User: A tyrosine on one of the target's helices stands out in this site, with prolines nearby and basic residues around the edges. The target is a bacterial PadR family transcriptional regulator, and the binder is a 63-residue minibinder.

Target sequence: MLEVHMPADALPKLTPEQAEMLVLSVLAEGPSYGYAISKSVAARSGGMFSMGPAKLYPMLARLEKQGLISPSWEVVRAEGAGEGSTGRRRKWYTLSDRGRHRLGQHVAAHRRFTSLIDSFIAPREGLPA

Starting binder: SEEEVLEAWLAELGVDDDEDGKAKLAADRKKAEADGKLEKRLAKLRAMLDQYRREAAEEEEEQ

The two are predicted to dock like this:
Amino acid sequence: MLEVHMPADALPKLTPEQAEMLVLSVLAEGPSYGYAISKSVAARSGGMFSMGPAKLYPMLARLEKQGLISPSWEVVRAEGAGEGSTGRRRKWYTLSDRGRHRLGQHVAAHRRFTSLIDSFIAPREGLPA
Amino acid sequence: SEEEVLEAWLAELGVDDDEDGKAKLAADRKKAEADGKLEKRLAKLRAMLDQYRREAAEEEEEQ
């Protein structure tokens, strides 16, 4: 029995606008942080889309600078409070009102594009689905 | 890696890795060089990549 697997480089590549839309969509469901966002995108796409740190974290920095997401800091592991007592801090993001508007623009643009494409390839009598 | 740093730079600018995006990266790099801030910019990008590793390790330990 032959096994078939697809090379990783055969997966579809997201445009910057699509990647931003996915990240903002995850944050619309609630606050999150970089690694969790990456996991959510991978899980929800069944592994079809992957946003590694080289794409995701700089995007988050850009979105924050643009006011689309708001940061907050949570202390993670405050054990051994003596030396280096600040511990590690996890940077959380929350979608801002401006970010929700931007997400709506992304969604509308995507749906408009998809409807256009569908009008060329949508099933019609005598045409394949 | 150097490829990851370049990818991170493009992502921070919000541009694709096509000809237009690469031109914007080259311009931003040239400005950073002229301002004497190239190494600081690269260090910032590398720190973002390091943050991913820390958060992944933290979550695995919490499982």

How do they meet?

Reply: That tyrosine is the target's Tyr57. The binder's third helix lies across it and the target's Tyr35, while its first helix rests against the target's Ala54, Lys55 and Pro58. All structures here are computed, as is every verdict on whether binding rises, falls or holds; none is measured.

User: In which direction does D16G shift affinity for the target?

Reply: Upward; predicted affinity rises. Asp16, in the binder's loop after the first helix, leans on the target's Pro16, which glycine only grazes. Less contact does not explain a gain, though glycine may let the loop bend more comfortably. This mutant becomes the best design so far.

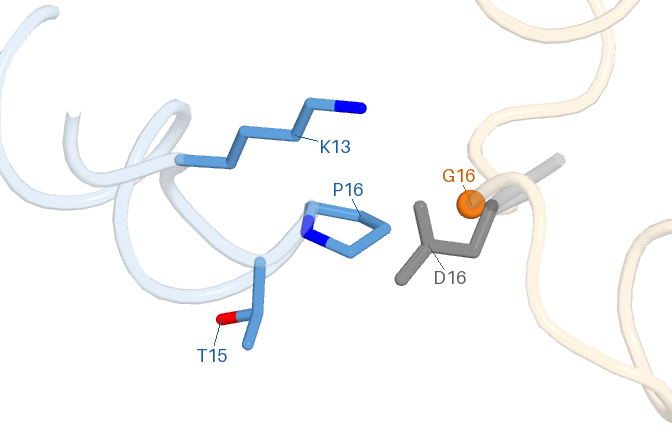
D16G near the target's Lys13, Thr15 and Pro16, with the old side chain gray, the new one orange and target residues blue. Throughout, dashed lines are the polar contacts of just the one model drawn; the description keeps to bonds found in a majority of the models.

User: Would A11S bind any differently from the best design so far?

Reply: No, essentially no differently in the prediction. Ala11, in the binder's first helix, sits against the target's Lys55 and Pro58, and its backbone hydrogen-bonds to Arg62. Serine keeps all this and adds a hydrogen bond to the Lys55 backbone, perhaps only repaying the cost of shedding water. Alanine stays.

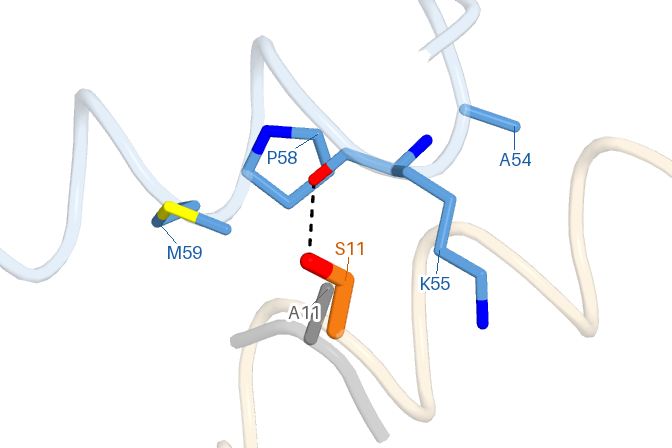
A11S with the target's Ala54, Lys55, Pro58 and Met59.

User: Would swapping to the E7G mutant improve our hit?

Reply: No, it is a predicted setback. Glu7, in the binder's first helix, rests on the target's Ala54 and Lys55; with glycine, the binder cannot be placed reliably. Glycine removes that side chain and tends to loosen helices, and either could be responsible. Glu7 stays.

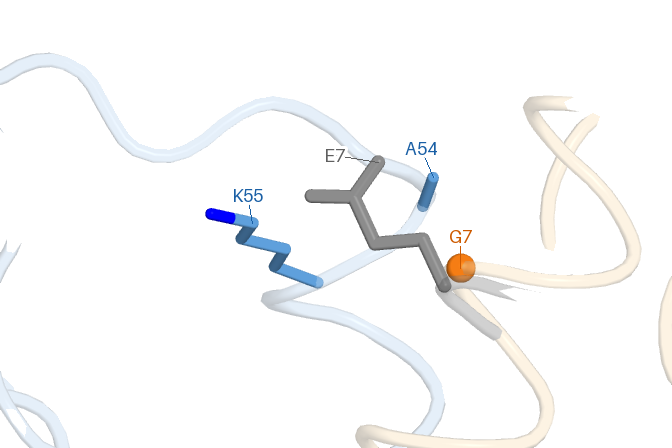
E7G beside the target's Ala54 and Lys55.

User: How do A11S, E12D and A56D together change binding?

Reply: They sharply erode predicted binding. Beyond Ala11's contacts, the binder's Glu12 brushes the target's Pro58 and Arg62, and its Ala56, in the third helix, meets the target's Pro53 and Tyr57. The discarded mutant has no dependable fit. A11S alone is neutral, so suspicion falls on the aspartates or the combination.

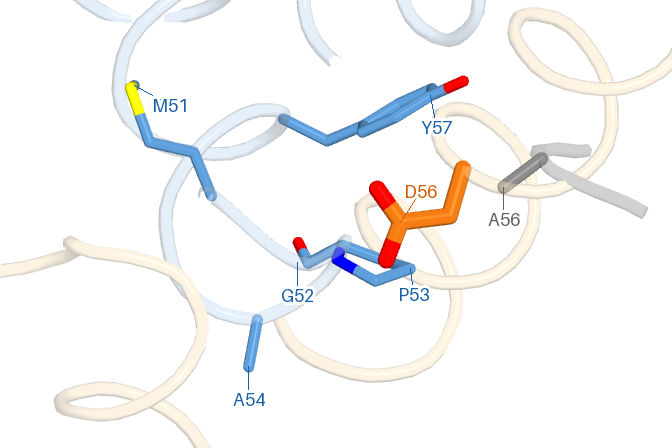
A56D, with the designs overlaid, near the target's Pro53, Ala54 and Tyr57.

User: Which way does E59A move affinity?

Reply: Neither direction; affinity is likely unchanged. Glu59, in the binder's third helix, touches the target's Tyr33 and Tyr35 and hydrogen-bonds to Tyr57 and the Tyr35 backbone. Alanine keeps only contact with Tyr35, but the binder's Glu55 picks up a bond to Tyr57, which may compensate. Glu59 is retained.

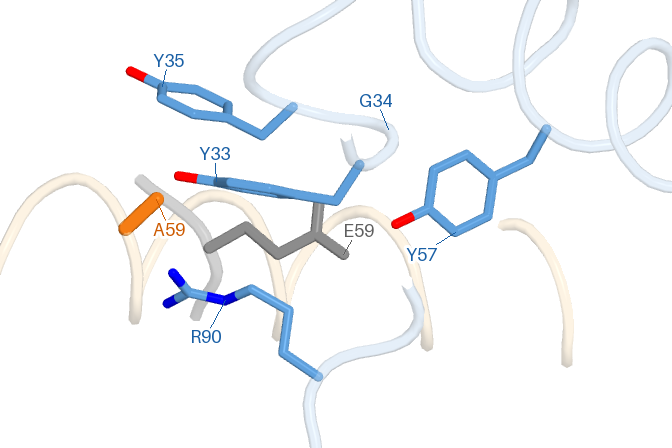
E59A among the target's Tyr33, Tyr35, Tyr57 and Arg90.

User: Would E60M make any difference to binding?

Reply: No, essentially none is predicted. Near the end of the binder's third helix, glutamate and methionine both lie against the target's Tyr35. Either long, flexible side chain seems able to cover the ring in this design, so Glu60 remains.

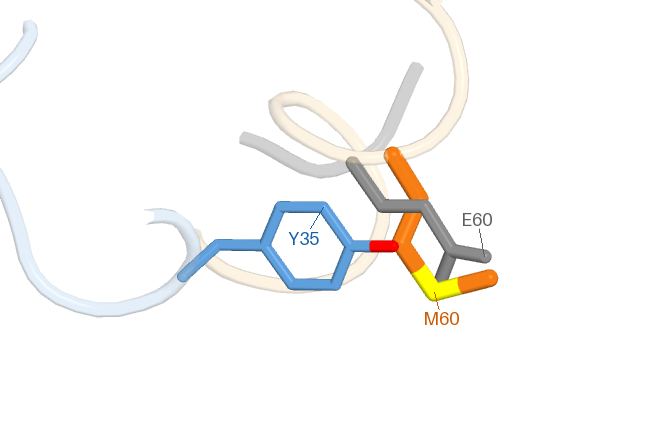
E60M next to the target's Tyr35.

User: Would a mutant with A11V, E59A and E62R be a better hit?

Reply: No, it is a large predicted setback, and it is dropped. No trustworthy complex emerges. Branched valine may crowd the binder's position 11, while arginine replaces the binder's Glu62, which forms salt bridges with the target's Arg88 and Arg90, and could repel both. E59A alone is tolerated, but the other substitutions cannot be separated.

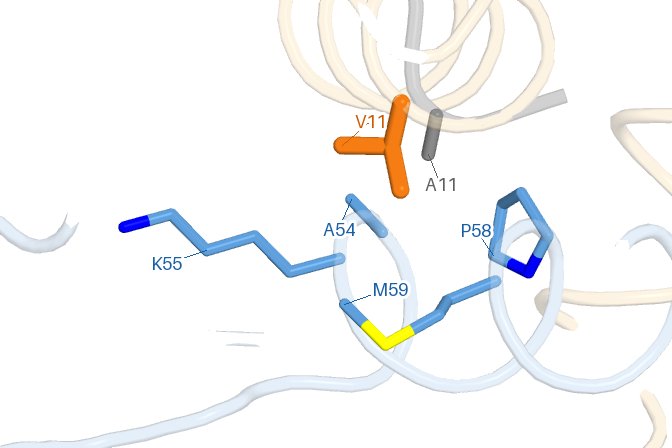
A11V facing the target's Ala54, Lys55, Pro58 and Met59.

User: What does A56L do to binding?

Reply: It leaves predicted binding as is. The binder's Ala56 contacts the target's Pro53 and Tyr57, whereas leucine reaches Tyr35 instead. This looks like an even trade of nonpolar contacts, and leucine is not adopted.

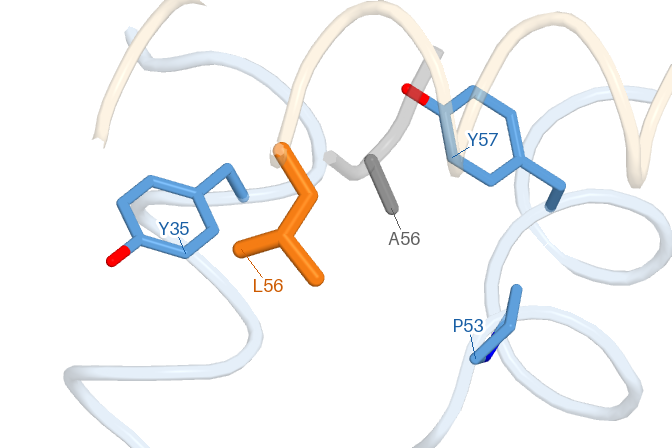
A56L with the target's Tyr35, Pro53 and Tyr57.

User: Where do E4M, E12I and E59V together send affinity?

Reply: Downward; affinity likely drops steeply. The binder's Glu4, early in the first helix, touches the target's Ala54, Glu12 skims the site's edge, and Glu59 bonds to the target's tyrosines. With all of them hydrophobic, the binding arrangement becomes uncertain. Losing negative charge near a basic site may hurt, but no single substitution can be blamed. None is kept.

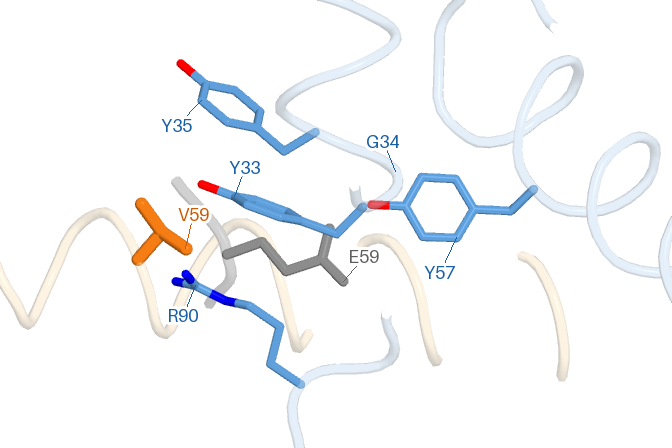
E59V, with the designs overlaid, near the target's Tyr33, Tyr35, Tyr57 and Arg90.

User: Would D20E, Q51Y and A56D together alter how the binder binds?

Reply: Yes, it is predicted to bind much more strongly. The binder's Asp56 trades alanine's contact with the target's Pro53 for Tyr35, stays against Tyr57 and hydrogen-bonds to it. A short carboxylate suits a tyrosine hydroxyl well. The binder's Tyr51 just reaches the target's Arg89, where glutamine has no stable contact, and position 20, in the second helix, makes no lasting contact either way.

Asp56 is the tempting explanation, but it is not isolated, and it also appears in an earlier mutant that fares badly. All three substitutions enter the best design so far.

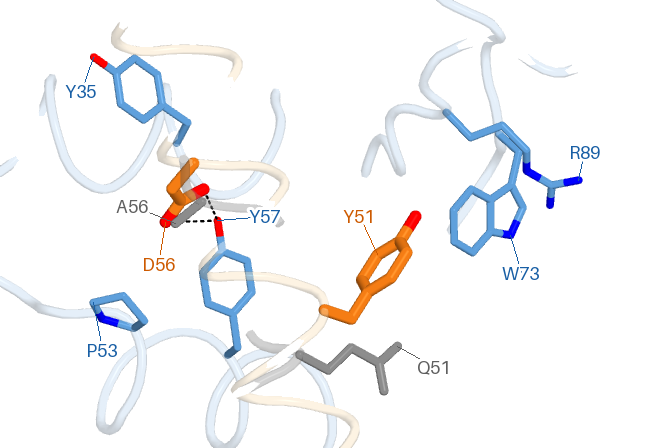
A56D and Q51Y with the target's Tyr35, Pro53, Tyr57, Trp73 and Arg89.

User: Would switching to E55R improve the hit?

Reply: No, the prediction is a major setback. Glu55, in the binder's third helix, now forms a salt bridge with the target's Arg88. Arginine would bring like charges together, which plausibly explains why no convincing complex is found. Glu55 stays.

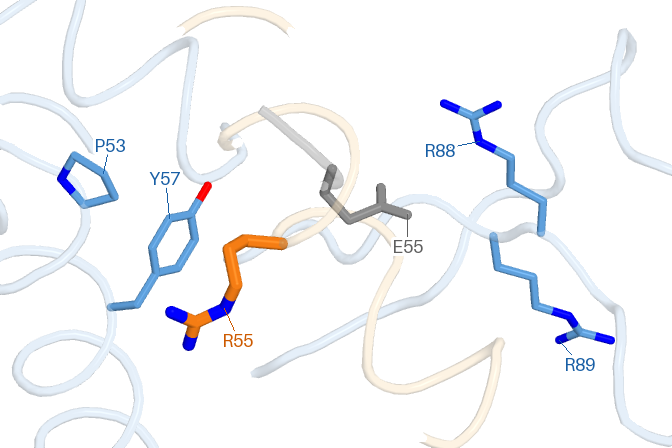
E55R near the target's Tyr57, Arg88 and Arg89.

User: What do E12G, E59L and E60N do to binding?

Reply: They erode it badly in the prediction, and the binder lands differently. Its Glu59 loses Tyr35 and a salt bridge to Arg90 on the target, and its Glu60 loses a hydrogen bond to Tyr35. Leu59 and Asn60 end up by the target's Gly87, with the binder's Gly12 near the target's Gly47. Lost polar anchors may explain the move, though the substitutions are entangled. All are rejected.

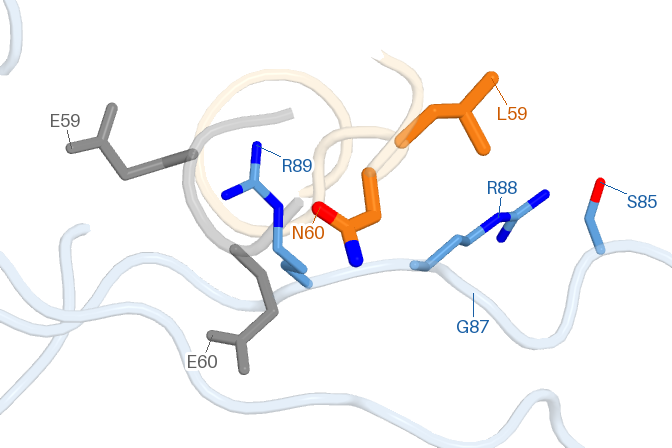
E60N and E59L, with the designs overlaid, by the target's Ser85, Gly87, Arg88 and Arg89.

User: In which direction does E12Y push affinity?

Reply: Downward; a large drop is predicted, with no reliable placement. The binder's Glu12 only brushes the target's Pro58 and Arg62, so contacts explain little. Its charge or its support of the helix may matter. Every mutant so far that replaces it does badly, even with aspartate, although only this one isolates the position. Glu12 stays.

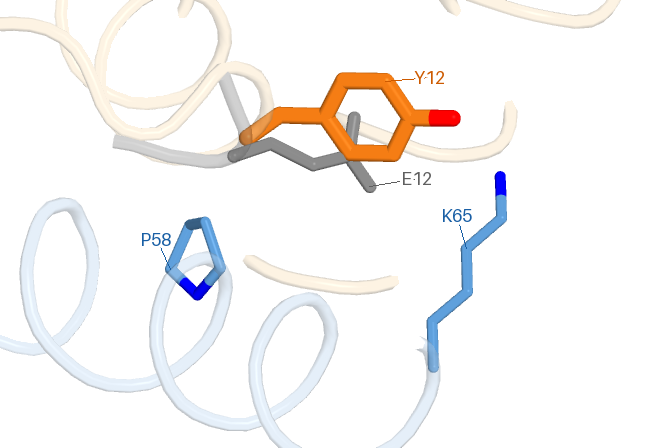
E12Y, with the designs overlaid, near the target's Pro58 and Lys65.

User: Would a mutant carrying E4L, Y52F and E62D bind any differently?

Reply: Yes, far more weakly, according to the model, and in another orientation. In the binder's third helix, Tyr52 rests on the target's Tyr57, while Phe52 also reaches Gly34, Tyr35, Ser38 and Pro53. Yet the binder's Leu4 loses a faint contact with the target's Ala54, and its shorter Asp62 loses the salt bridge to Arg88. Broader contact at one position does not rescue the mutant, which is set aside.

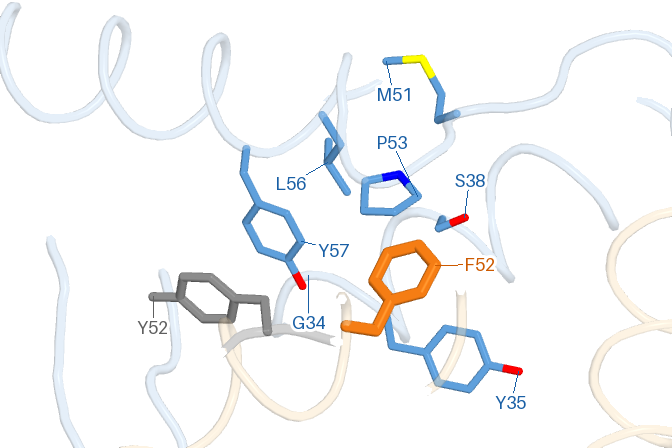
Y52F among the target's Gly34, Tyr35, Ser38, Pro53 and Tyr57.

User: Would the E60L mutant make a better hit?

Reply: No, it is a severe predicted setback. The binder's Glu60 touches and hydrogen-bonds to the target's Tyr35. With leucine the binder slides: Leu60 meets the target's Gly87, Arg88 and Arg89, bonding backbone to backbone with Gly87, and the binder's Met48 leaves the target's Tyr57. Methionine is tolerated in the earlier design, which lacks that Tyr35 bond, so the bond or leucine's shape may be the difference. Glu60 stays.

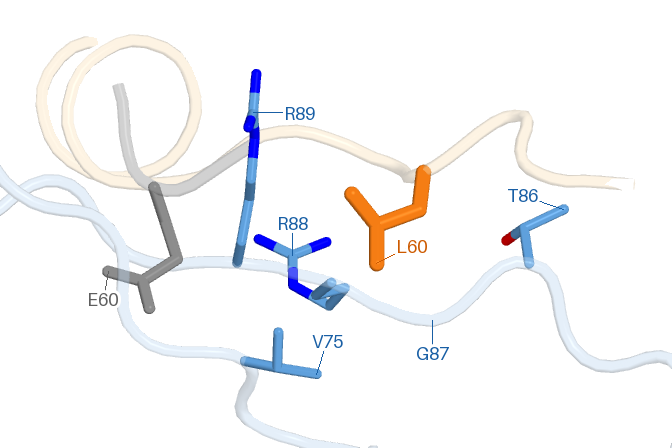
E60L, with the designs overlaid, by the target's Gly87, Arg88 and Arg89.

User: How do M48S, L49P and E58P affect binding?

Reply: They greatly erode predicted binding, leaving no credible fit. The binder's Met48 covers the target's Tyr57 and Pro58, its Leu49 meets Ala54, and its Glu58 pairs with Arg88. Serine removes hydrophobic bulk, and the prolines probably disrupt the third helix. Any could be responsible, and none is carried forward.

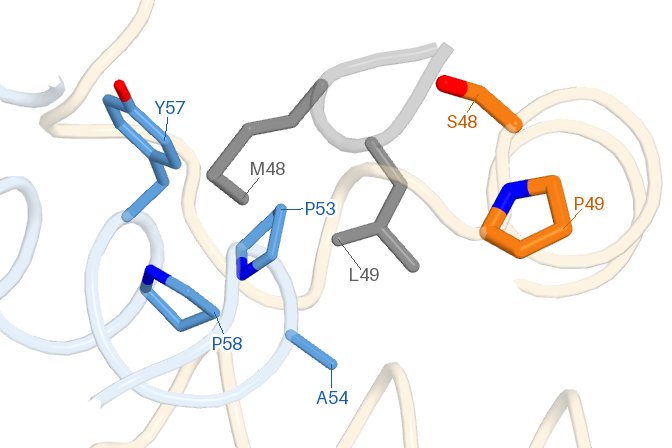
M48S and L49P, with the designs overlaid, facing the target's Pro53, Ala54, Tyr57 and Pro58.

User: Which way do L13H, R53W and E60K take affinity?

Reply: Downward; affinity likely falls a long way, and the docking is unresolved. The binder's Leu13, in the first helix, grazes the target's Arg62, its Arg53 lies on Pro53, and its Glu60 bonds to Tyr35. Tryptophan may be too bulky, and lysine adds positive charge near a basic region, but the causes cannot be separated. The mutant is dropped.

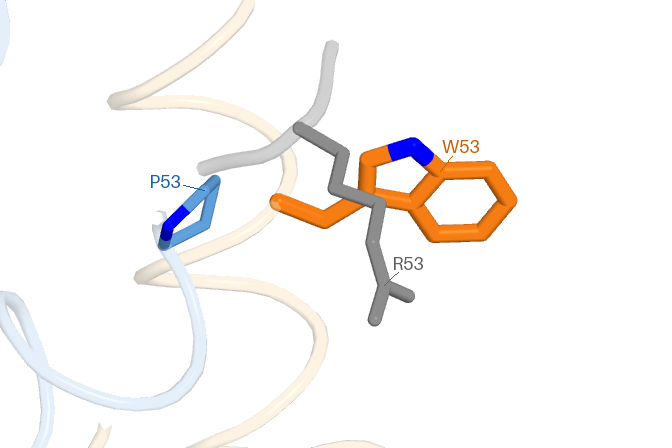
R53W, with the designs overlaid, beside the target's Pro53.

User: Would A11S change binding now, made from the current best design so far?

Reply: Yes, the mutant is predicted to bind more strongly. The binder's Ser11 keeps alanine's contacts with the target's Lys55, Pro58 and Arg62, and adds hydrogen bonding to the backbone of Lys55 and Met59. The binder's Ala8 loses contact with the target's Pro58. The Met59 bond is absent from the earlier, neutral A11S mutant, suggesting that this design seats the hydroxyl better. This becomes the best design so far.

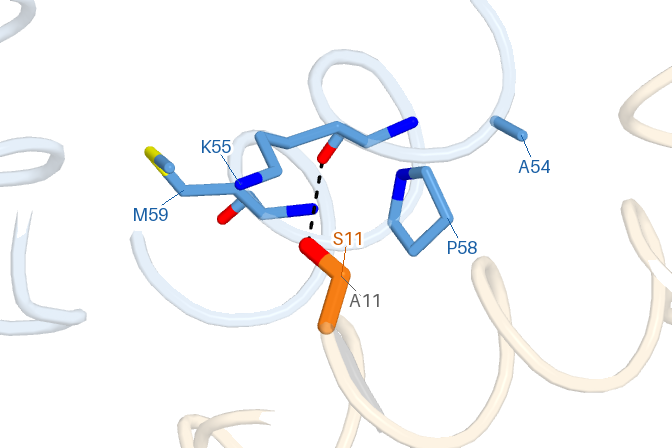
A11S against the target's Ala54, Lys55, Pro58 and Met59.

User: Would swapping to V15E improve our hit?

Reply: No, a large setback is predicted, and the binder's position becomes doubtful. Val15, in the binder's loop after the first helix, only grazes the target's Pro16, which hardly accounts for the loss. Valine may help hold the loop in a way charged glutamate cannot. Val15 stays.

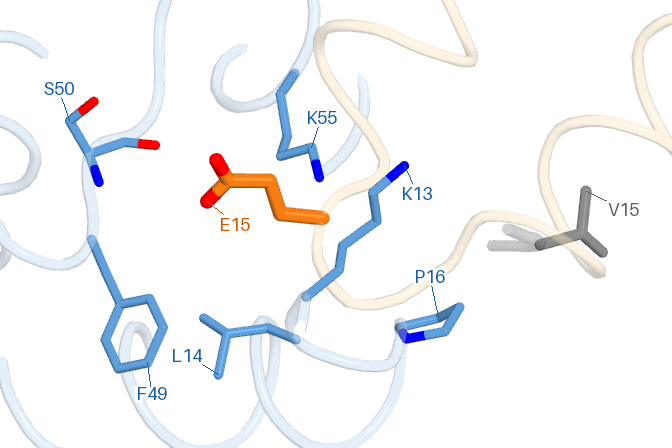
V15E, with the designs overlaid, near the target's Lys13, Leu14, Pro16 and Lys55.

User: Which design comes out best overall?

Reply: The one carrying A11S, D16G, D20E, Q51Y and A56D. It is predicted to bind far better than the start, with a confidently modelled interface.

Final binder: SEEEVLEAWLSELGVGDDEEGKAKLAADRKKAEADGKLEKRLAKLRAMLDYYRREDAEEEEEQ

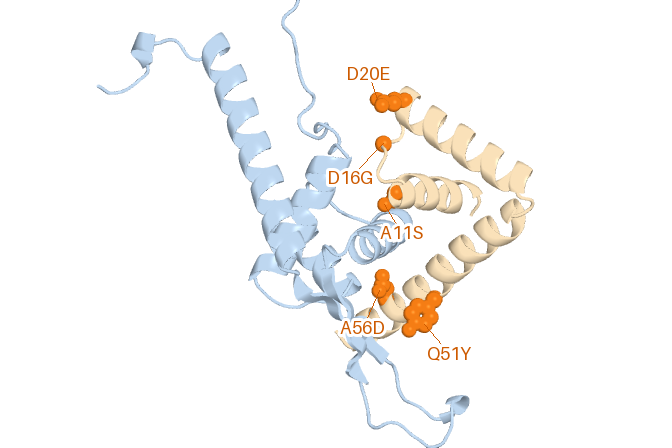
The whole final complex, with the target pale blue, the binder pale orange and side chains that differ from the start as orange spheres.

User: What does this target want from a binder?

Reply: The predictions favor hydrophobic and aromatic side chains at the centre, where the binder's Met48, Leu49 and Tyr52 cover the target's Ala54, Tyr57 and Pro58. Beside them, they favor acids that hydrogen-bond to the target's tyrosines: Asp56 to Tyr57, Glu59 to Tyr33 and Glu60 to Tyr35. The binder's Glu55, Glu58 and Glu62 complement the target's Arg88 and Arg90. Of these positions, 55 and 60 have the clearest support from single substitutions.

Elsewhere on the binder, the predictions favor a small serine at 11 that reaches the target's backbone, glycine at 16, and keeping Glu7, Glu12 and Val15, however light the contacts of the last two. They disfavor positive charge facing the target's arginines, glycine at 7, tyrosine at 12, glutamate at 15, leucine at 60 and, less certainly, prolines in the third helix.